Scientist: The target is the LexA repressor from Bacillota: MQQLSPREADILEVIRTSIDAGVVPSVREICARLGIKSTSTVHRYLTSLQEKGYILREDNLNRSIRLPHSEVTRVPVVGTVAAGQPILAEEVIEDYLPVALHGDAKELFALRVRGDSMINVGIFDGDLIVARRCETARNGEIVVALVDDEATVKRFYKENGGYRLQPENDAMEPIYTDHVVVLGRVAALYREF

The starting binder is an antibody Fv: VH: EVQLVQSGAEVKKPGASVKVSCKASGYTFTSYWIHWVRQAPGQGLEWIGGIILELNLKYYRRKFQGRVTMTADTSTSTVYMELSSLRSEDTAVYYCARGAIFRGPSSLVFGYWGQGTLVTVSS VL: DVQVTQSPSSLSASVGDRVTITCRSSQSVYESNGKYFSSWYLHKPGKAPQLLIYDASTRASGVPDRFSGSGSGTDFTLTISSLQPEDFATYYCLQLIKKSWTFGQGTKVEIK

Predicted starting complex, target first:
């Protein structure tokens, strides 16, 4: 993406902040927030931001500004993960998935879900989980972890000097362990029809 | 108590976009699906798509791919559905609905519904 | 390509009648551990839809015993054992097929 001038960056930040708060700003509101006297000046900057790919809008619609997805990155899709092997080792990578995610993508990997242990949260067999690499998790987070040298997706709980890996399936029992190998926290789910 | 409150009725011209809001309360906002369902006059219910923030998943019925965008604002517990390039057949009542509770009925069940938002597309 | 067809599309009935509505899909409904992801909704004009049955046969909380569901695979049934005045409405099945939700076209149950 092309670099922004200081004023373009200011306008984009007003747009991002407003959209995060659930409000699409008008040109007048951008003028007011930034002390810009002329709406034609803001329109010119919005045109530049749109041409540079930082926003989308409909020219004849009030409050039509939208943000595009974050940068599309190619996230490695990993296969069978062996104990002691780095998750992103070249031998484990089977494919790459184009992903538009918030924030930094360098620590991402994807894993194909096998089975139905997470169906109560809408994760189905054959889905692709995108995870951010990490070695720790907070209670209740959905993680990718190693169990018997296979990656699995479960909710993570640290309890009573041990760990519980909780399926989201009413018919399945949790896995209790003294040692858990967390590979990452789930950041997104990708599904093809 | 779980509540879903939607934005008010909208009138739009063909080719325009509409953005409907659904403000959620009474539960942990990020852990449940919010689905969007519409009903055109004289027609049945039609699922449009859904969003679940915990999984960063936005999942749309194929016929709406490219025209629908679902977003959320966690600070206000509000989900948005935006439908672009509106046509007269997009005139409908639009509902948001929440998926199942964490350990009760599955996330595949539309247990709680908003009041509906009428969107009229006319020249 | 997934089609979900309800039968009948409409019916006229009296209070106390037994009503049976069927829902047939072109492909098998998603199943896990013997539970089919099929649900039924009641819808009255000007109101939001109301969940009646989920997992093919489980009544939602607060739904009267006269409502029951059954079925497997591609064929599902809603039965109202003794129709009450508040039951005159349009009924929809919702099927999870190929990771997508598809409603039947609806069955309007009208008073006589």
């Amino acid at each position: 993406m092309q670099q922004l001038s200081p004023r373009e960056a200011d306008i984009l930040e007003v747009i991002r902040t407003s959209i995060d708060a659930g409000v699409v700003p008008s040109v007048r509101e951008i003028c007011a927030r930034l002390g810009i006297k002329s709406t034609s000046t803001v329109h010119r900057y919005l045109t530049s931001l749109q041409e540079k790919g930082y926003i989308l809008r409909e020219d004849n619609l009030n409050r039509s500004i939208r943000l595009p997805h974050s940068e599309v990155t190619r996230v490695p899709v990993v296969g069978t993960v062996a104990a002691g092997q780095p998750i992103l080792a070249e031998e484990v990578i089977e494919d790459y998935l184009p992903v538009a995610l918030h924030g930094d993508a360098k620590e991402l990997f994807a894993l194909r879900v096998r089975g139905d242990s997470m169906i109560n949260v809408g994760i189905f067999d054959g889905d692709l989980i995108v995870a951010r690499r990490c070695e720790t998790a907070r209670n209740g987070e959905i993680v990718v972890a190693l169990v018997d040298d296979e990656a699995t997706v479960k909710r993570f709980y640290k309890e009573n000097g041990g760990y519980r890996l909780q399926p989201e399936n009413d018919a399945m029992e949790p896995i209790y362990t003294d040692h858990v190998v967390v590979l990452g926290r789930v950041a997104a789910l990708y599904r093809e029809f | 108590e779980v509540q879903l409150v939607q934005s008010g009725a909208e009138v739009k011209k063909p080719g325009a976009s509409v953005k409907v809001s659904c403000k959620a309360s009474g539960y942990t906002f990020t852990s449940y699906w919010i689905h969007w369902v519409r009903q055109a006059p004289g027609q049945g219910l039609e699922w449009i798509g859904g969003i679940i923030l915990e999984l960063n998943l936005k999942y749309y019925r194929r016929k709406f791919q490219g025209r629908v965008t679902m977003t959320a604002d966690t600070s206000t517990s509000t989900v948005y559905m935006e439908l672009s390039s509106l046509r007269s057949e997009d005139t409908a009542v639009y509902y948001c609905a929440r998926g199942a509770i964490f350990r009760g009925p599955s996330s595949l069940v539309f247990g709680y519904w908003g009041q509906g938002t009428l969107v009229t597309v006319s020249s | 390509d997934v089609q979900v067809t309800q039968s009948p599309s409409s019916l006229s009935a009296s209070v106390g009648d037994r009503v049976t509505i069927t829902c047939r899909s072109s492909q098998s409904v998603y199943e896990s551990n013997g539970k089919y992801f099929s649900s039924w909704y009641l819808h009255k004009p000007g109101k939001a839809p109301q969940l009646l049955i989920y997992d093919a046969s489980t009544r939602a909380s607060g739904v009267p015993d006269r409502f029951s569901g059954s079925g497997s695979g591609t064929d599902f049934t809603l039965t109202i054992s003794s129709l009450q005045p508040e039951d005159f409405a349009t009924y929809y099945c919702l099927q999870l097929i190929k990771k997508s939700w598809t409603f039947g076209q609806g069955t309007k149950v009208e008073i006589k």

Where do they meet?

Colleague: The site includes the target's I119 to D127 stretch, hydrophobic I142, L189 and F193, and charged D116, R155 and R191. Numbering is sequential along each chain, not by an antibody scheme. All structures and binding changes here are computed predictions, not laboratory measurements. Each step is compared with the template, the best design so far.

Scientist: What does S to D at light-chain position 32 do?

Colleague: It is expected to hurt. This CDR-L1 serine hydrogen-bonds to target D116, and the variant has no reliable pose. Neighbouring carboxylates would plausibly repel.

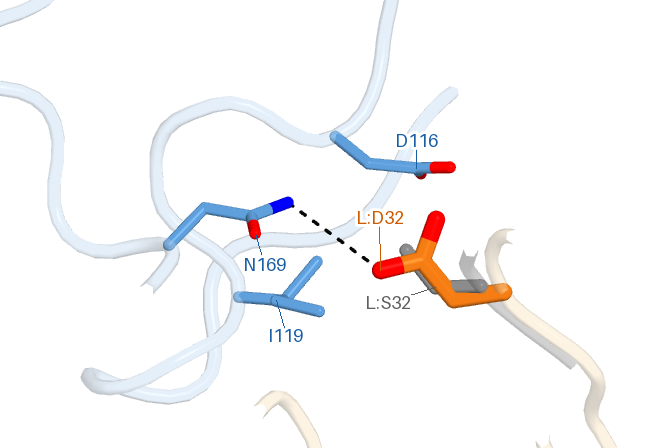
Light-chain S to D at position 32, with the old side chain gray, the new one orange, and target D116, I119 and N169 blue. These views use one predicted model apiece and draw its polar contacts as dashes; the text goes by what most predictions agree on, which may be fewer bonds.

Scientist: And E to A at heavy-chain position 54?

Colleague: Predicted affinity falls. The CDR-H2 glutamate rests against target I142 and forms a salt bridge with R155. The variant's placement is uncertain, but alanine lacks both that reach and that charge.

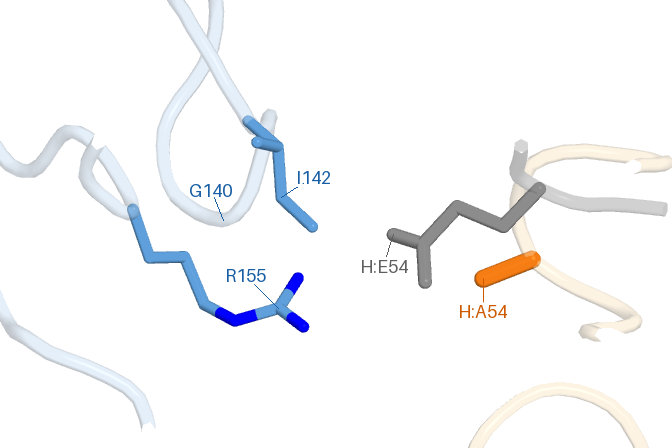
Heavy-chain E to A at position 54, with target G140, I142 and R155.

Scientist: What about P to S at heavy-chain position 105?

Colleague: That is predicted to improve binding, so it enters the template. The CDR-H3 proline has no consistent contact, whereas serine grazes target N120, and heavy-chain L108 gains packing against target I119. Removing proline's backbone constraint may let the loop settle better.

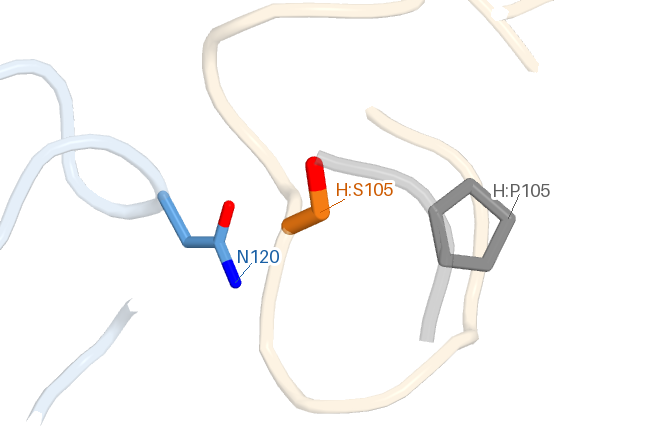
Heavy-chain P to S at position 105 near target N120, with the old binder overlaid on the new pose.

Scientist: Suppose the heavy chain takes L to W at position 55 and R to K at position 103.

Colleague: The pair is expected to reduce affinity sharply. Heavy-chain L55 lies against target I123 and L189 and shares a backbone hydrogen bond with the latter, while heavy-chain R103 has no stable partner. Crowding by tryptophan is plausible, but there is no dependable pose, and neither substitution is isolated.

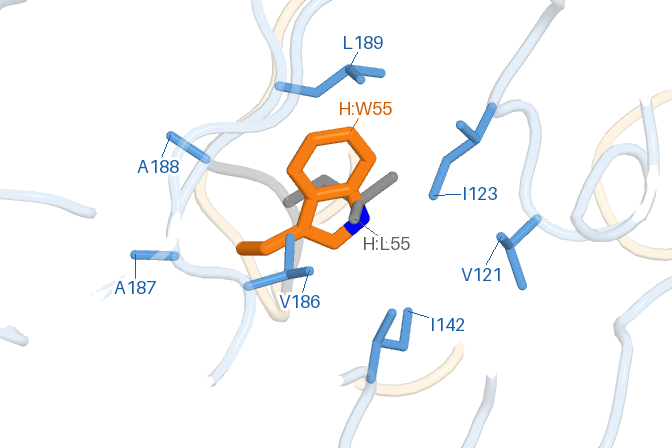
Heavy-chain L to W at position 55, overlaid on the earlier pose, with target I123, V186 and L189.

Scientist: How does W to V at heavy-chain position 33 fare?

Colleague: It is predicted to be strongly deleterious. The CDR-H1 tryptophan hydrogen-bonds to the backbone of target V121. Valine's side chain cannot, and is much smaller, which may explain why this variant finds no convincing fit.

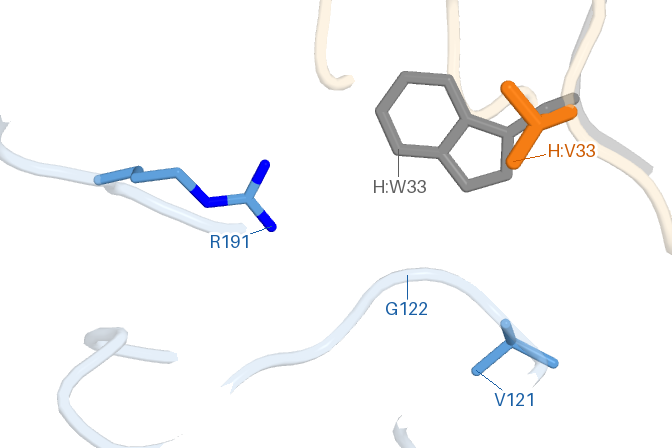
Heavy-chain W to V at position 33, with target V121, G122 and R191.

Scientist: And G to D at heavy-chain position 104?

Colleague: Predicted affinity falls steeply. This CDR-H3 glycine just brushes target N120 and E168, and the variant cannot be placed reliably. There may be little room for a side chain.

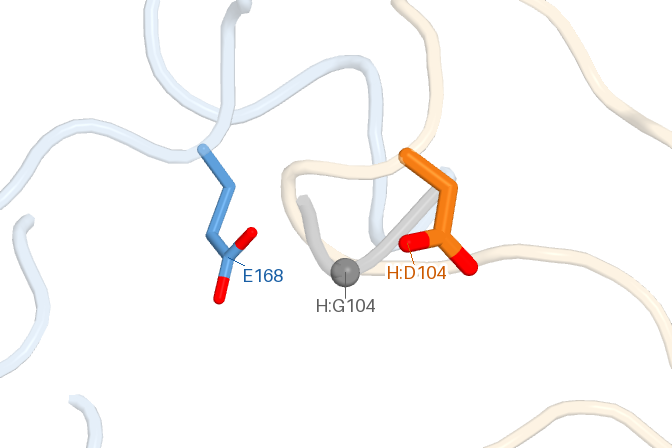
Heavy-chain G to D at position 104, overlaid on the earlier pose, with target E168.

Scientist: What happens with L to Y at heavy-chain position 108?

Colleague: It is expected to hurt badly. The leucine nestles against target I119 and F124. With tyrosine the pose is uncertain; perhaps a longer, rigid ring with a polar tip fits this hydrophobic patch poorly.

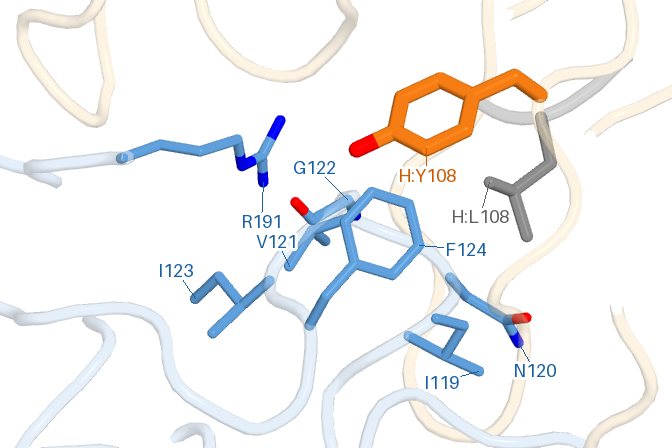
Heavy-chain L to Y at position 108, overlaid on the earlier pose, with target I119 through F124.

Scientist: What about G to N at heavy-chain position 104?

Colleague: This is predicted to impair binding severely, with no trustworthy pose in place of glycine's close approach. Asparagine is uncharged, so charge alone cannot explain both replacements here. Tight space or a backbone shape peculiar to glycine could.

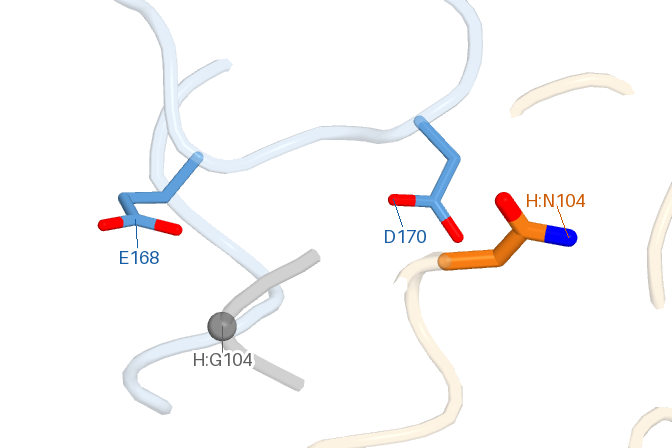
Heavy-chain G to N at position 104, overlaid on the earlier pose, with target E168 and D170.

Scientist: And E to V at heavy-chain position 54?

Colleague: It is expected to reduce affinity greatly. The new contacts are unresolved. Valine is hydrophobic, like target I142, but can no more pair with R155 than alanine can, suggesting that the salt bridge matters.

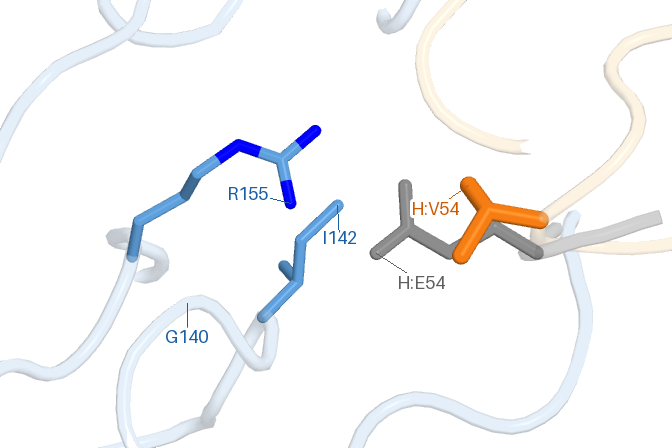
Heavy-chain E to V at position 54, overlaid on the earlier pose, with target I142 and R155.

Scientist: Take heavy-chain W to V at position 33 and G to K at position 99, plus light-chain S to L at position 100.

Colleague: Predicted affinity rises substantially, and all three join the template. Neither the glycine nor the serine has a steady contact. Now heavy-chain K99 hydrogen-bonds to target N120 and forms a salt bridge with D170, while light-chain L100 leans on target F193. Heavy-chain V33 only skims target N120 to G122, without tryptophan's hydrogen bond.

The pose also shifts. Heavy-chain Y32 gains target N120, and heavy-chain I52 gains target V121 and G122. Heavy-chain L55 loses its backbone bond, and heavy-chain N56 and Y59 leave target A188 and R191, respectively. Since the valine alone is expected to hurt, its companions probably compensate or change its surroundings, though their shares are unknown.

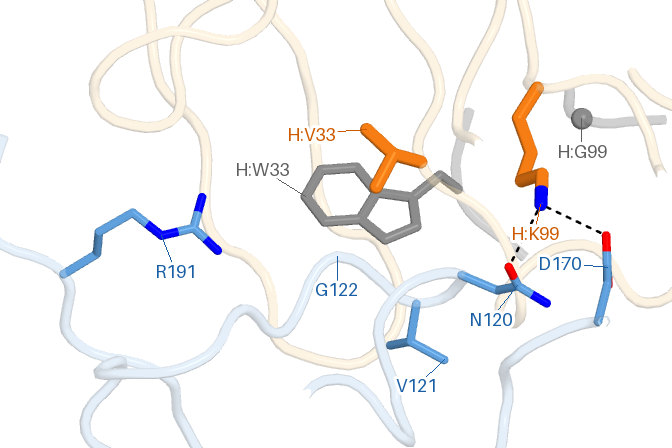
Heavy-chain W to V at position 33 and G to K at position 99, with target N120, V121 and D170.

Scientist: What of heavy-chain L to D at position 53 with N to I at position 56?

Colleague: Together they are predicted to be highly deleterious. Neither original residue holds the target in this template, nor does the aspartate. The isoleucine reaches target V186 and CDR-H1 gains contacts, but heavy-chain I52 loses target G122, and heavy-chain E54 loses target V121 and I142. Disturbed CDR-H2 packing may outweigh the gains.

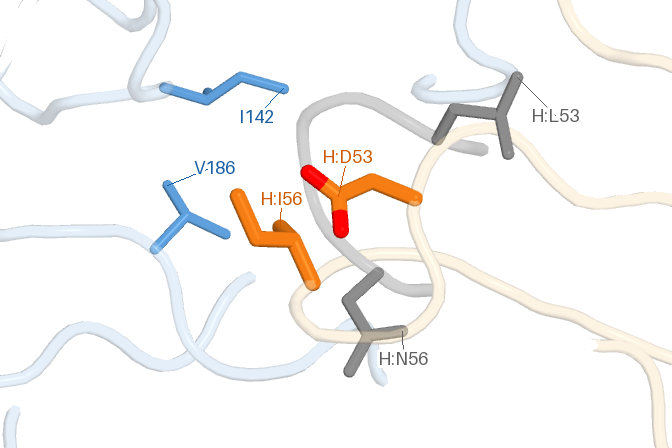
Heavy-chain L to D at position 53 and N to I at position 56, the old binder overlaid on the new pose, with target I142 and V186.

Scientist: And heavy-chain F to H at position 102 with light-chain K to N at position 99?

Colleague: That step is expected to hurt greatly. Heavy-chain F102 bonds to target D170 through its backbone. Light-chain K99, in CDR-L3, lies along target F124 and R191, hydrogen-bonds to the D125 backbone and pairs with D127, despite R191's like charge nearby. Short, neutral asparagine probably cannot do all that, although the variant's pose is unclear and the histidine may contribute.

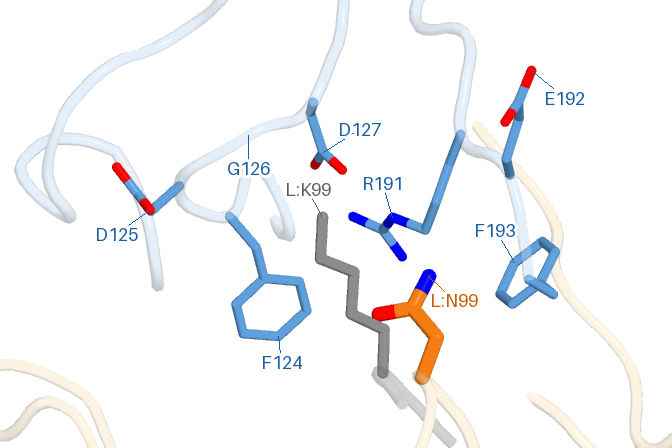
Light-chain K to N at position 99, overlaid on the earlier pose, with target F124, D125, D127 and R191.

Scientist: How about E to F at heavy-chain position 54?

Colleague: Predicted affinity falls sharply. In this template the glutamate touches target V121 and I142 and bridges to R155, whereas phenylalanine yields no credible pose. Small, branched and aromatic replacements all point to a need for the carboxylate.

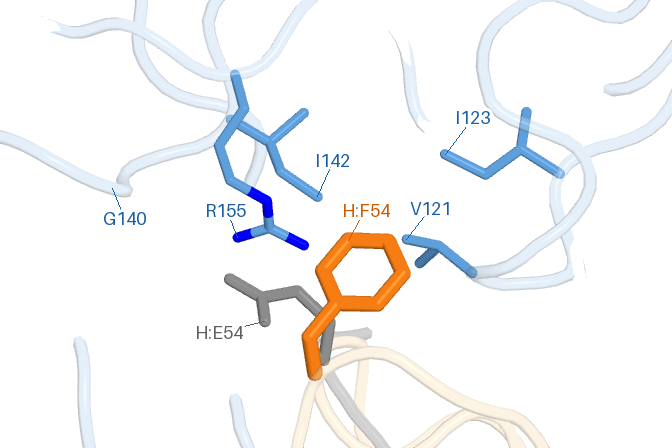
Heavy-chain E to F at position 54, overlaid on the earlier pose, with target V121, I142 and R155.

Scientist: What about heavy-chain L to S at position 57 with F to K at position 102?

Colleague: They are expected to enhance affinity, and both are carried forward. Serine only grazes target L189, where leucine packs, and heavy-chain L55 loses that contact too. Lysine keeps the backbone bond to target D170. These contacts don't explain the gain, though positive charge may suit that acidic target loop.

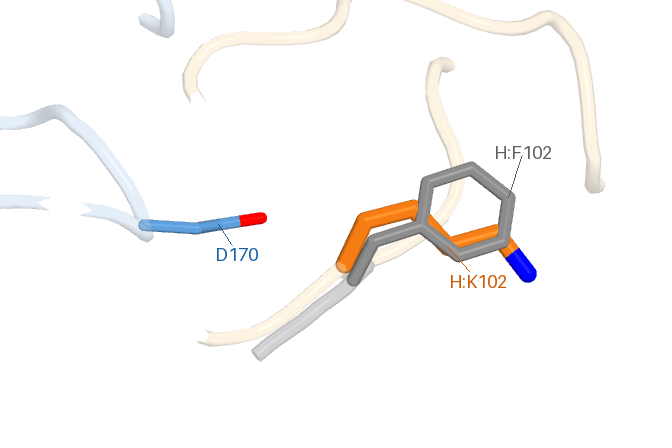
Heavy-chain F to K at position 102, with target D170.

Scientist: Consider heavy-chain S to R at position 106 and L to I at position 108, with light-chain K to T at position 99.

Colleague: The combination is predicted to impair binding severely. It puts at risk the serine's hydrogen bond to target N169, the leucine's fit against target I119 and F124, and the lysine's network around target D127. No reliable pose emerges, and the blame cannot be divided.

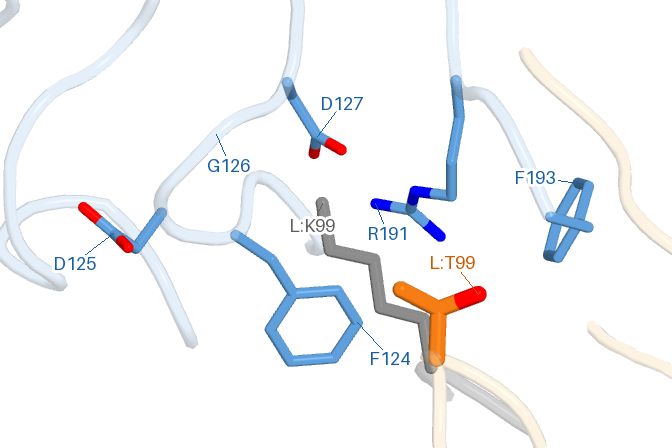
Light-chain K to T at position 99, overlaid on the earlier pose, with target F124, D125, D127 and R191.

Scientist: And heavy-chain K to F at position 102 and R to E at position 103, with light-chain S to Y at position 32?

Colleague: That is expected to reduce affinity. Phenylalanine retains the backbone bond to target D170, but glutamate loses arginine's faint contact there. Tyrosine packs against target D116, replacing serine's hydrogen bond. Elsewhere, packing grows at target L189 and F124 and shrinks at V121. A more negative CDR-H3 near target D170 may be part of the cost.

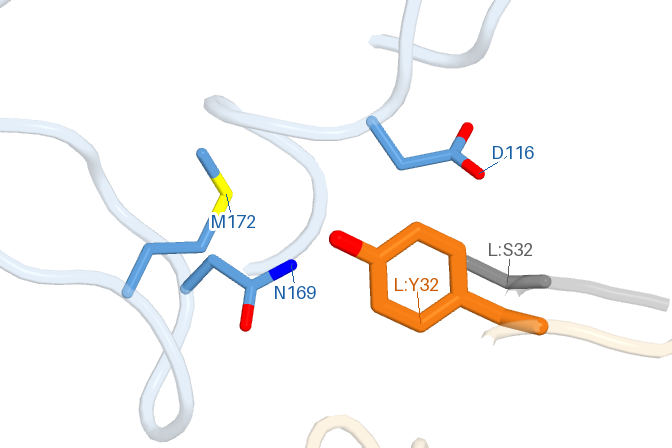
Light-chain S to Y at position 32, with target D116, N169 and M172.

Scientist: What about heavy-chain I to L at position 52 and K to Y at position 102, with light-chain W to I at position 101?

Colleague: Predicted affinity falls a long way. Leucine keeps target V121 but loses G122, tyrosine preserves the backbone bond to target D170, and light-chain position 101 has no stable contact either way. Heavy-chain E54, heavy-chain L108 and light-chain Y30 lose packing on target V121, I119 and D116, respectively. That suggests a broad loosening, attributable to no single substitution.

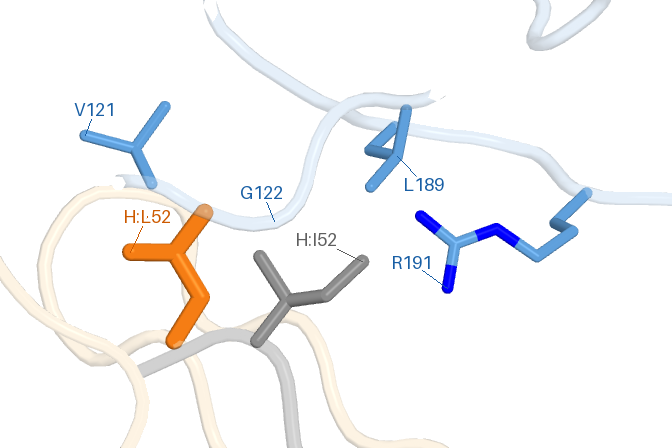
Heavy-chain I to L at position 52, with target V121, G122 and L189.

Scientist: Which design comes out best overall?

Colleague: This one, predicted to bind far better than the start, with a confidently modelled interface: VH: EVQLVQSGAEVKKPGASVKVSCKASGYTFTSYVIHWVRQAPGQGLEWIGGIILELNSKYYRRKFQGRVTMTADTSTSTVYMELSSLRSEDTAVYYCARKAIKRGSSSLVFGYWGQGTLVTVSS VL: DVQVTQSPSSLSASVGDRVTITCRSSQSVYESNGKYFSSWYLHKPGKAPQLLIYDASTRASGVPDRFSGSGSGTDFTLTISSLQPEDFATYYCLQLIKKLWTFGQGTKVEIK

It carries heavy-chain V33, S57, K99, K102 and S105, and light-chain L100.

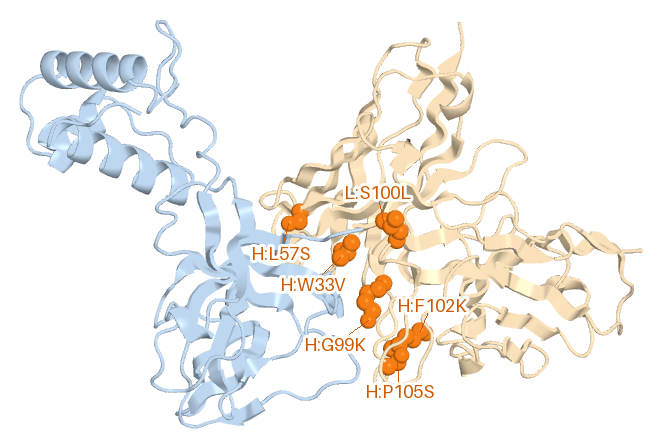
The final complex, with the target pale blue, the binder pale orange, and side chains differing from the start as orange spheres.

Scientist: So what does this target want from a binder?

Colleague: The predictions favor fitted hydrophobic contacts surrounded by complementary charges. Heavy-chain L108 and light-chain F37 and L96 cover target I119 and F124. Aliphatic heavy-chain I52 and L55 meet target V121 to I123, and heavy-chain Y59 and light-chain L100 meet target F193.

Around these, they favor glutamate at heavy-chain 54 for target R155, lysine at heavy-chain 99 for target N120 and D170, and lysine at light-chain 99 for target D125 and D127, though the evidence for both lysines comes from combined substitutions. Small residues suit the other close approaches: serine at light-chain 32 for target D116, and heavy-chain G104, S105 and S106 beside target N120, N169 and D170.

The predictions argue against acid facing target D116, nonpolar replacements at heavy-chain 54, a side chain at heavy-chain 104, and tyrosine at heavy-chain 108. They favor valine at heavy-chain 33 only in the company of heavy-chain K99 and light-chain L100.